The target is a UspA domain-containing protein from Mesangiospermae.

Target sequence: MAAAPAQQKMMVAIDDSECSQYALEWALRNLAPGRLVLLTVQPYAPLGYIPAAAGSPLGPSVVSPELIRSVTEHQRQLAQALVDKAKAICADHGVDAETIIEVGEPKETICEAAEKLNVDLLILGSHSRGPIQRFFLGSVSNYCTHHAKCPVLVVKKKE

Starting nanobody, numbered sequentially along the chain: QVQLQESGGGLVQPGGSLRLSCTASESVDSTYTLGWYRQISGKERELVARIIVSVGKLDYSDSVKGRFTITRDNTKNTVYLQMNSLKRGDTAVYYCNALIAIGKIVQDIWGQGTQVTVSS

Predicted starting complex, target first:
């Protein structure tokens, strides 16, 4: 019967990286969020992303509609599996997280979702492992610390 | 800039009690966690007790459960650590810690520490 907890909506942006999973687990252990949203962002249709099409002399714009639909559905299935895994991690900590899959440019879409949903704290993982990834503070985390309308917590895994 | 000031440390006999206080220098927009850590000489800083504000959860390290109590007085921007049944192994520098936001900036703020010595 302690004082009623403050109602804070927290959002964790999720991708398939170890650093995003670390950030999620850190937030569950250290912040015990009462209301949690898990967001992942699927990139736009992958015309320029498909390596075979990108390496073609004709470029990605010649990719067939059927191939585009197949790649898009595969990406959606991967996104769904990602949020399902993250939701299961939250359930292990007693948190029934809301899951959201958006389509767009990750850094802008994450900030826009946080604003649209009136998020009180945006939580991001940071790529601080390895020589190459050490200098990628993550274009997402760098962008969001400068552009989000709410506080942003960047969680770094110590090596 | 928010500063945390600890007080209440000192020398005490085994079995004795102390109450630590930590006061923030100014109001903050959001508080996520408040707590106490300690550094036993030659060891890394470790959690003693904290309040996870979102759900009002109190975390205690196993070594202090049942002996230490953390409480908060929001009207005075103060958090307390009541330490009972003190043991020689509780000798350490005790640090107040807060995870807070001022505007869009999330800060992990630490006090300068207060020495607690349990000795006969």
């Amino acid at each position: 019967m302690a004082a009623a907890p403050a109602q804070q909506k927290m959002m964790v942006a999720i991708d398939d990286s170890e650093c995003s999973q670390y950030a999620l687990e850190w937030a569950l252990r250290n912040l015990a969020p009462g209301r949690l949203v898990l967001l992942t962002v699927q990139p736009y249709a992958p015309l320029g992303y498909i390596p075979a099409a990108a390496g073609s002399p004709l470029g990605p714009s010649v990719v067939s509609p059927e191939l585009i639909r197949s790649v898009t559905e595969h990406q959606r299935q991967l996104a769904q599996a990602l949020v399902d895994k993250a939701k299961a991690i939250c359930a292990d900590h007693g948190v029934d997280a809301e899951t959201i899959i958006e389509v767009g440019e990750p850094k802008e879409t994450i900030c826009e979702a946080a604003e649209k949903l009136n998020v009180d704290l945006l939580i991001l993982g940071s790529h601080s492992r390895g020589p190459i990834q050490r200098f990628f503070l993550g274009s997402v985390s760098n962008y969001c610390t400068h552009h989000a309308k709410c506080p942003v917590l960047v969680v770094k895994k110590k090596e | 800039q928010v500063q945390l000031q600890e007080s209440g440390g000192g020398l005490v006999q085994p079995g004795g009690s102390l109450r630590l206080s930590c006061t923030a220098s100014e109001s903050v927009d959001s508080t996520y966690t408040l707590g106490w850590y300690r550094q036993i000489s030659g060891k890394e800083r470790e959690l003693v007790a904290r309040i996870i504000v979102s759900v009002g959860k109190l975390d205690y390290s196993d070594s202090v459960k049942g002996r230490f109590t953390i409480t908060r007085d929001n009207t005075k921007n103060t958090v307390y650590l009541q330490m009972n049944s003190l043991k020689r192994g509780d000798t350490a520098v005790y640090y107040c810690n807060a995870l807070i936001a001022i505007g869009k900036i999330v800060q992990d703020i630490w006090g300068q520490g207060t020495q607690v010595t349990v000795s006969s």

All the structures and outcomes described here are computer predictions, judged at the binding interface, and none has been measured.

The first step is S30R, in the binder's CDR1, where the serine only grazes the target's Q8. The variant outperforms the starting design in silico and becomes the current lead. The arginine forms a salt bridge with the target's D120 and rests against D120 and P151, so its reach and positive charge probably explain the gain. Nearby, the binder's T31 gains a hydrogen bond from its backbone to the target's Q8, and the binder's Y32 gains one to the backbone of D120. The binder's R50 stops packing against the target's N30.

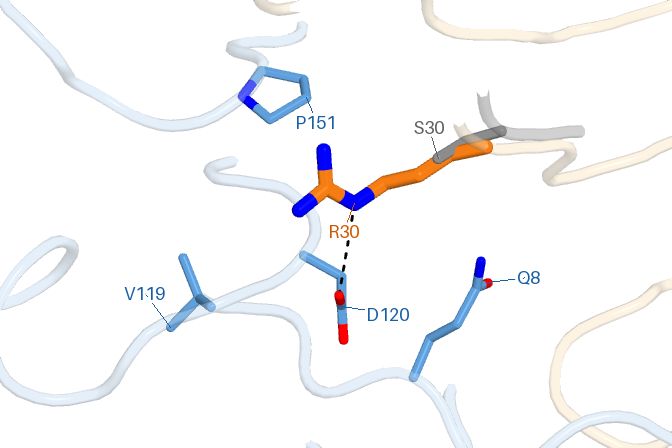
S30R beside the target's Q8, V119, D120 and P151, with the old side chain in gray, the new one in orange and target residues in blue. Throughout, dashed lines are the polar contacts of just the one model drawn; the discussion ignores those that don't recur across predictions.

R30H replaces that arginine, the partner of the target's D120 and P151, with histidine. The change is predicted to be strongly deleterious, and no reliable binding position emerges. Histidine is shorter and mostly uncharged at neutral pH, so it probably cannot sustain the salt bridge.

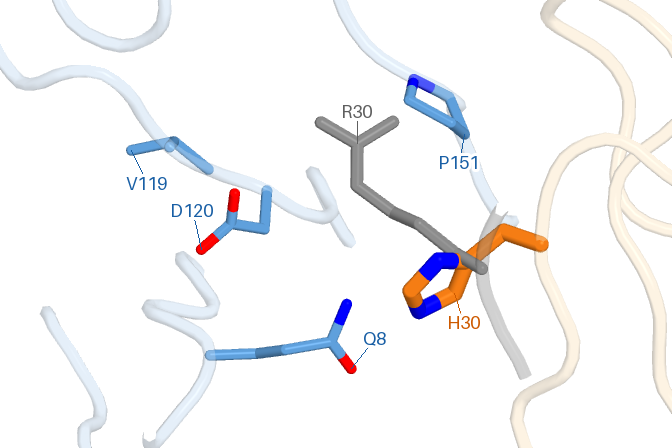
R30H with the target's Q8, V119, D120 and P151.

In CDR2, I52F changes an isoleucine that lies against the target's L31 and A32. This is predicted to be beneficial, and the variant takes over as the current lead. The phenylalanine keeps both contacts and adds the target's N30, suggesting that a broad ring covers this helix end better. Hydrogen bonds shift too: the binder's S54 trades the backbones of L31 and A32 for that of G34, and R50 lets go of the target's R29 backbone.

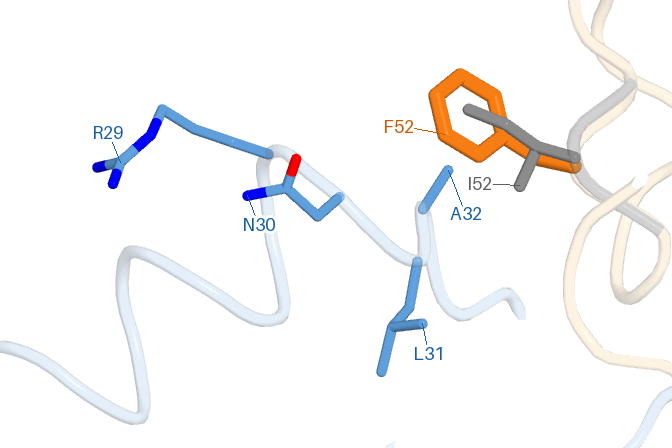
I52F with the target's R29, N30, L31 and A32.

S54T adds a methyl group to the CDR2 serine that now bonds to the target's G34 backbone. It underperforms the current lead in silico. The threonine touches the target's Q8 but gives up the G34 bond, while the binder's T31 loses its bond to Q8 and R30 packs less closely against D120. Extra bulk here may nudge CDR1 out of place.

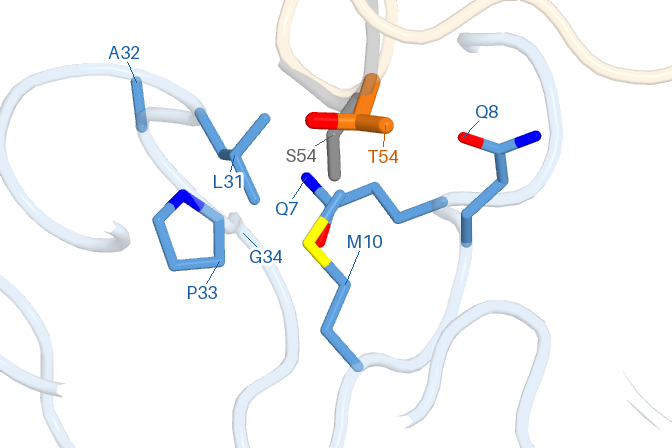
S54T with the target's Q7, Q8, M10 and L31 through G34.

Y32W+T33N alters two CDR1 neighbors. The tyrosine contacts the target's Q8 and L121 and bonds to the D120 backbone, while the threonine just brushes the target's N30 and L31. Together the changes are predicted to be harmful. The tryptophan keeps Q8 and L121, bonds to Q8 and reaches P151, and the asparagine bonds to the N30 backbone. However, the bonds to the D120 and G34 backbones disappear. Those losses may outweigh the gains, though neither change can be blamed alone.

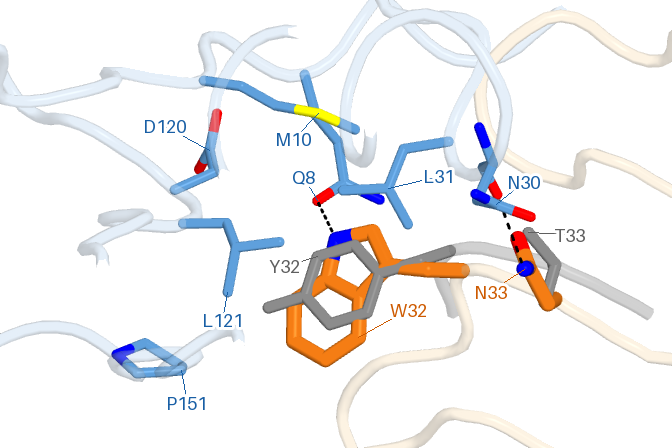
Y32W+T33N with the target's Q8, M10, N30, L31, D120, L121 and P151.

Next comes R50S, at a CDR2 arginine in only light contact with the target's R29 and N30. The variant underperforms badly in silico and cannot be placed on the target with confidence. Such faint contacts do not explain so large an effect.

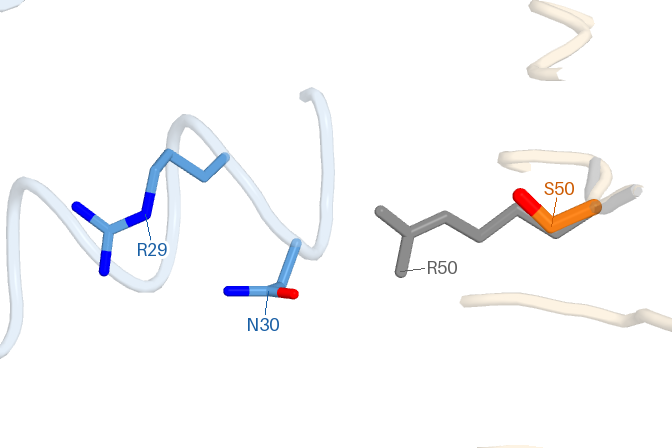
R50S laid onto the current lead's pose, with the target's R29 and N30.

R30G removes the binder side chain that meets the target's D120 and P151. The predicted effect is severely harmful, leaving no dependable model of the complex. Glycine offers neither charge nor reach, and it may also loosen the loop.

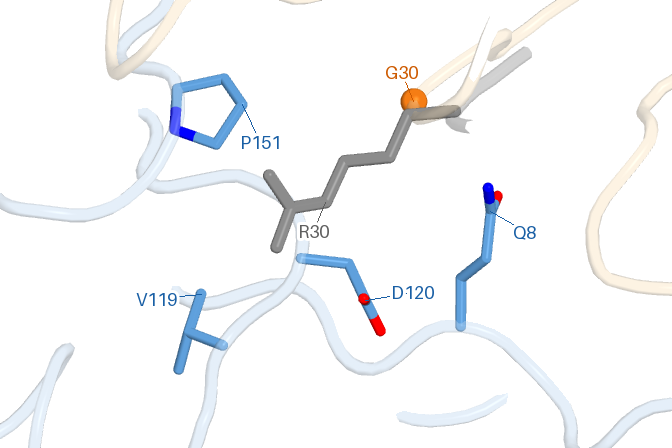
R30G laid onto the current lead's pose, with the target's Q8, V119, D120 and P151.

T31R changes the CDR1 residue whose backbone bonds to the target's Q8. It is predicted to be highly deleterious, and the docking becomes uncertain. Arginine could in principle make the same backbone bond, so the contacts give no clear reason. Threonine may help shape the loop.

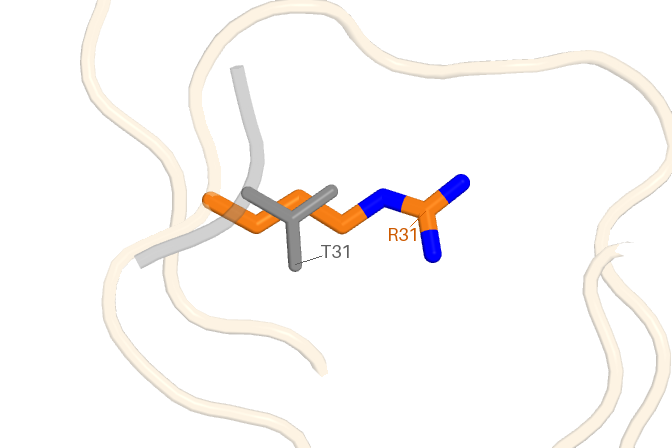
T31R laid onto the current lead's pose, with no target residue near enough to draw.

S54Y puts an aromatic ring in place of the binder serine that bonds to the target's G34. In silico, the variant underperforms the current lead. The tyrosine lies against the target's Q8 and M10, but the G34 bond and the bond from the binder's T31 to Q8 are both gone. As with threonine, new packing seems a poor trade for these hydrogen bonds.

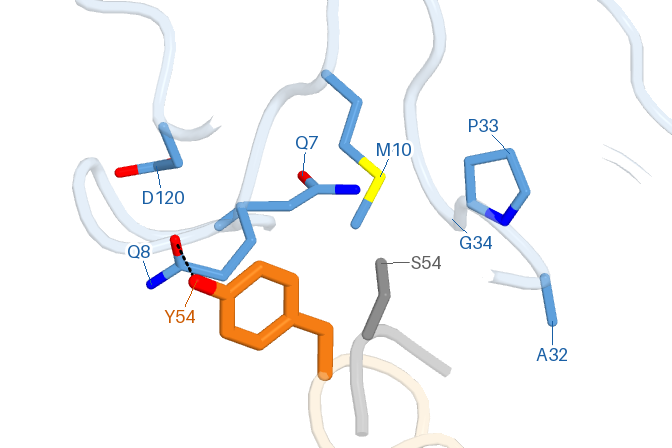
S54Y with the target's Q7, Q8, M10, A32, P33, G34 and D120.

With Y32S, the binder swaps out the tyrosine that touches the target's Q8 and L121 and bonds to the D120 backbone. This is predicted to be very harmful, and no trustworthy pose results. Serine keeps a hydroxyl, but it is probably too short to reach the backbone and has no ring to cover the leucine.

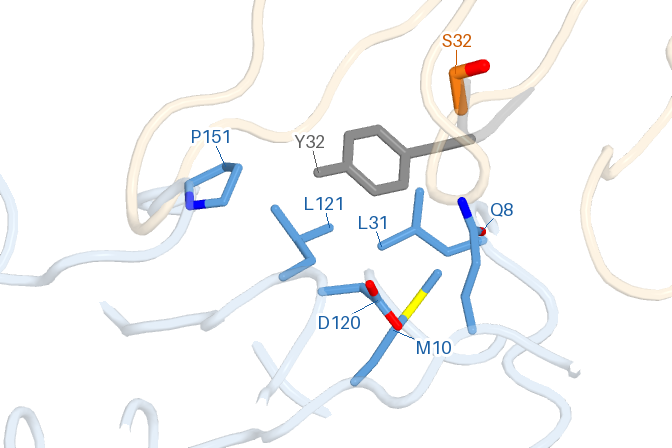
Y32S laid onto the current lead's pose, with the target's Q8, M10, L31, D120, L121 and P151.

Over in CDR3, V106A trims a valine that sits against the target's P151. The change is predicted to be neutral, and the current lead stays. The alanine leaves P151, touches the target's L153 and makes a backbone-to-backbone hydrogen bond with V152. Elsewhere, the binder's R30 gains a bond to the D120 backbone, and S54 moves from G34 to Q8. The gains and losses appear to cancel.

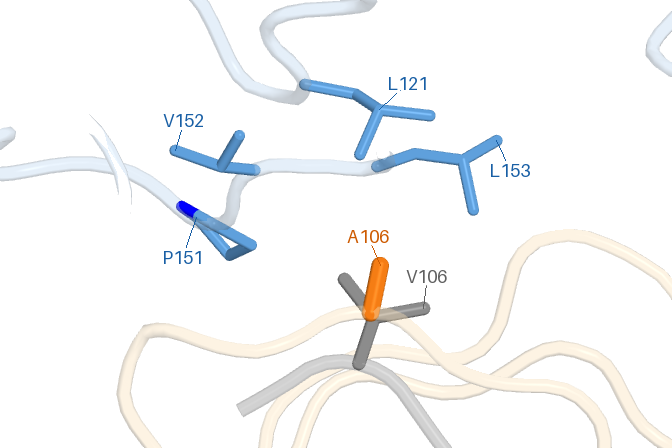
V106A with the target's L121, P151, V152 and L153.

R50V tries a branched, nonpolar side chain at the binder arginine that skims the target's R29 and N30. It underperforms by a wide margin in silico, with no settled placement on the target. Since serine fares similarly, arginine's length or charge may matter in a way its few contacts do not reveal.

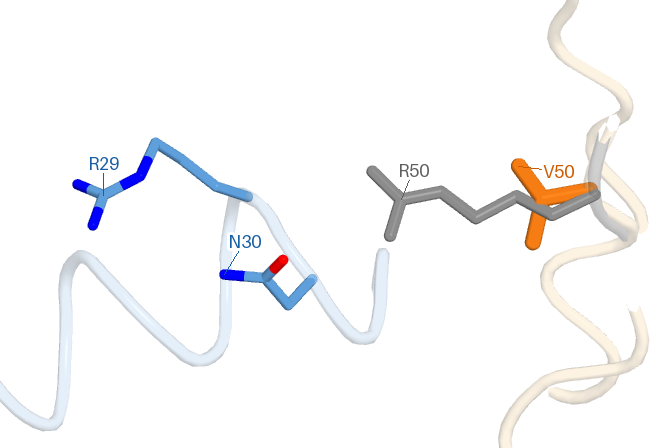
R50V laid onto the current lead's pose, with the target's R29 and N30.

Y32H+G103V changes both the CDR1 tyrosine that engages the target's Q8, D120 and L121 and a CDR3 glycine at the edge of the target's P151. The pair is predicted to be strongly deleterious and yields no credible complex. Histidine may fall short of the D120 backbone, or valine may strain CDR3, but this step cannot separate the two.

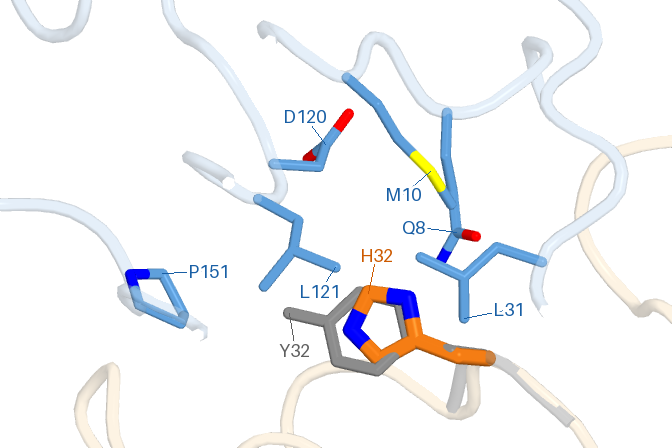
Y32H from this pair, laid onto the current lead's pose, with the target's Q8, M10, L31, D120, L121 and P151.

R30D reverses the charge of the binder residue that contacts the target's D120 and P151. The prediction is that this is very harmful, again without a reliable pose. An aspartate would likely repel D120, and the results with histidine and glycine also point to a need for a long, positive side chain.

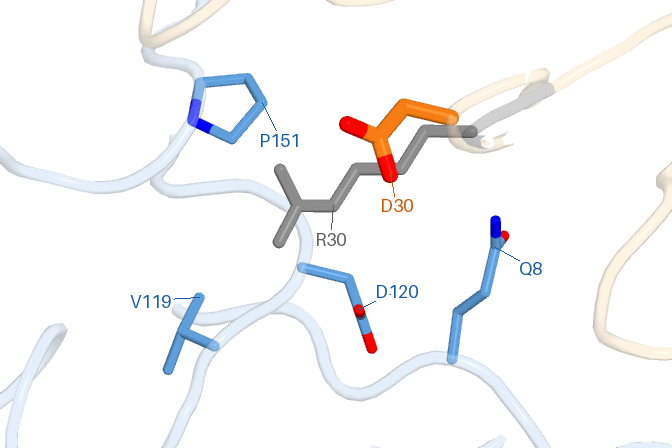
R30D laid onto the current lead's pose, with the target's Q8, V119, D120 and P151.

S54F brings a ring with no hydroxyl to the binder position that bonds to the target's G34. The variant falls far behind, underperforming heavily in silico. The phenylalanine touches the target's Q8, and the hydrogen bonds from positions 54 and 31 are lost. The binder's R30 gains a bond to the D120 backbone but loses its packing and salt bridge there. That may be why this change costs more than threonine or tyrosine.

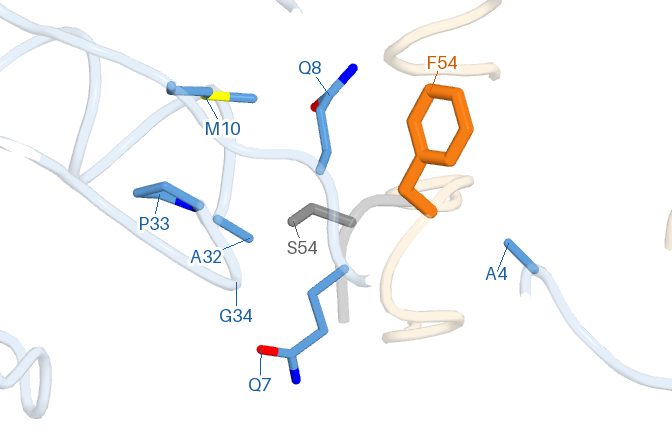
S54F with the target's A4, Q7, Q8, M10, A32, P33 and G34.

T33V+V55T exchanges polar and nonpolar side chains of similar shape. The CDR1 threonine lightly touches the target's N30 and L31, and the CDR2 valine is loosely beside the target's Q7, A32, P33 and G34. The combination is predicted to be helpful and becomes the current lead. The new valine nestles against L31, and the new threonine bonds to the A32 backbone. Each plausibly suits its surroundings better, although the credit belongs to the pair.

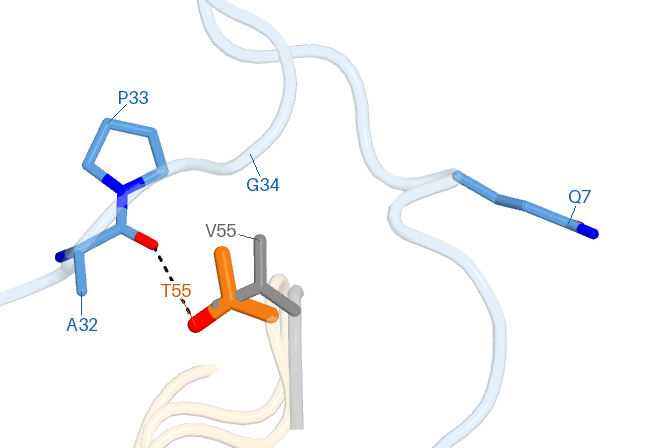
V55T from this pair, with the target's Q7, A32, P33 and G34.

The best design overall carries S30R+T33V+I52F+V55T. It far outperforms the starting nanobody in silico, and its interface is predicted with confidence.

Final sequence: QVQLQESGGGLVQPGGSLRLSCTASESVDRTYVLGWYRQISGKERELVARIFVSTGKLDYSDSVKGRFTITRDNTKNTVYLQMNSLKRGDTAVYYCNALIAIGKIVQDIWGQGTQVTVSS

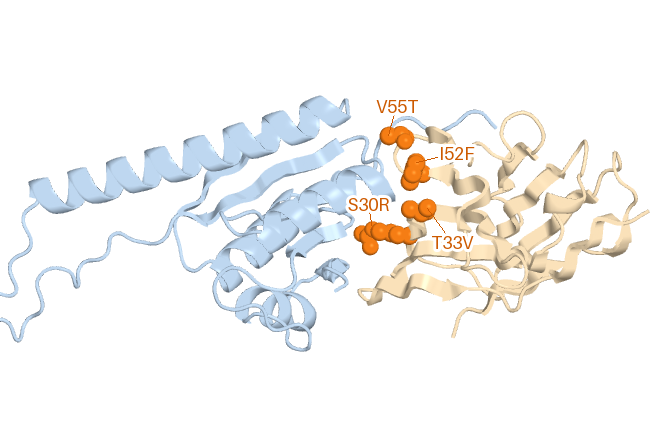
The whole final complex, with the target in pale blue, the binder in pale orange and the changed side chains as orange spheres.

For this target, the predictions favor a CDR1 with a long, positive arginine at 30 to pair with the target's D120, a threonine at 31 whose backbone meets Q8, and a tyrosine at 32 to cover L121 and bond to the D120 backbone. Along the target's N30 to G34 stretch, they favor an aromatic ring at binder position 52, a small serine at 54, and a nonpolar valine at 33 together with a hydrogen-bonding threonine at 55. The binder's R50, which bonds to the target's N30 in the final model, is best kept. In CDR3, A101 and V106 rest against the target's P151, with alanine tolerated at 106, while K104 bonds to the A148 backbone and lies along K149 and C150.

The changes to avoid, by these predictions, are short or acidic residues at binder position 30, arginine at 31, loss of the tyrosine at 32, small replacements at 50, and added bulk at 54.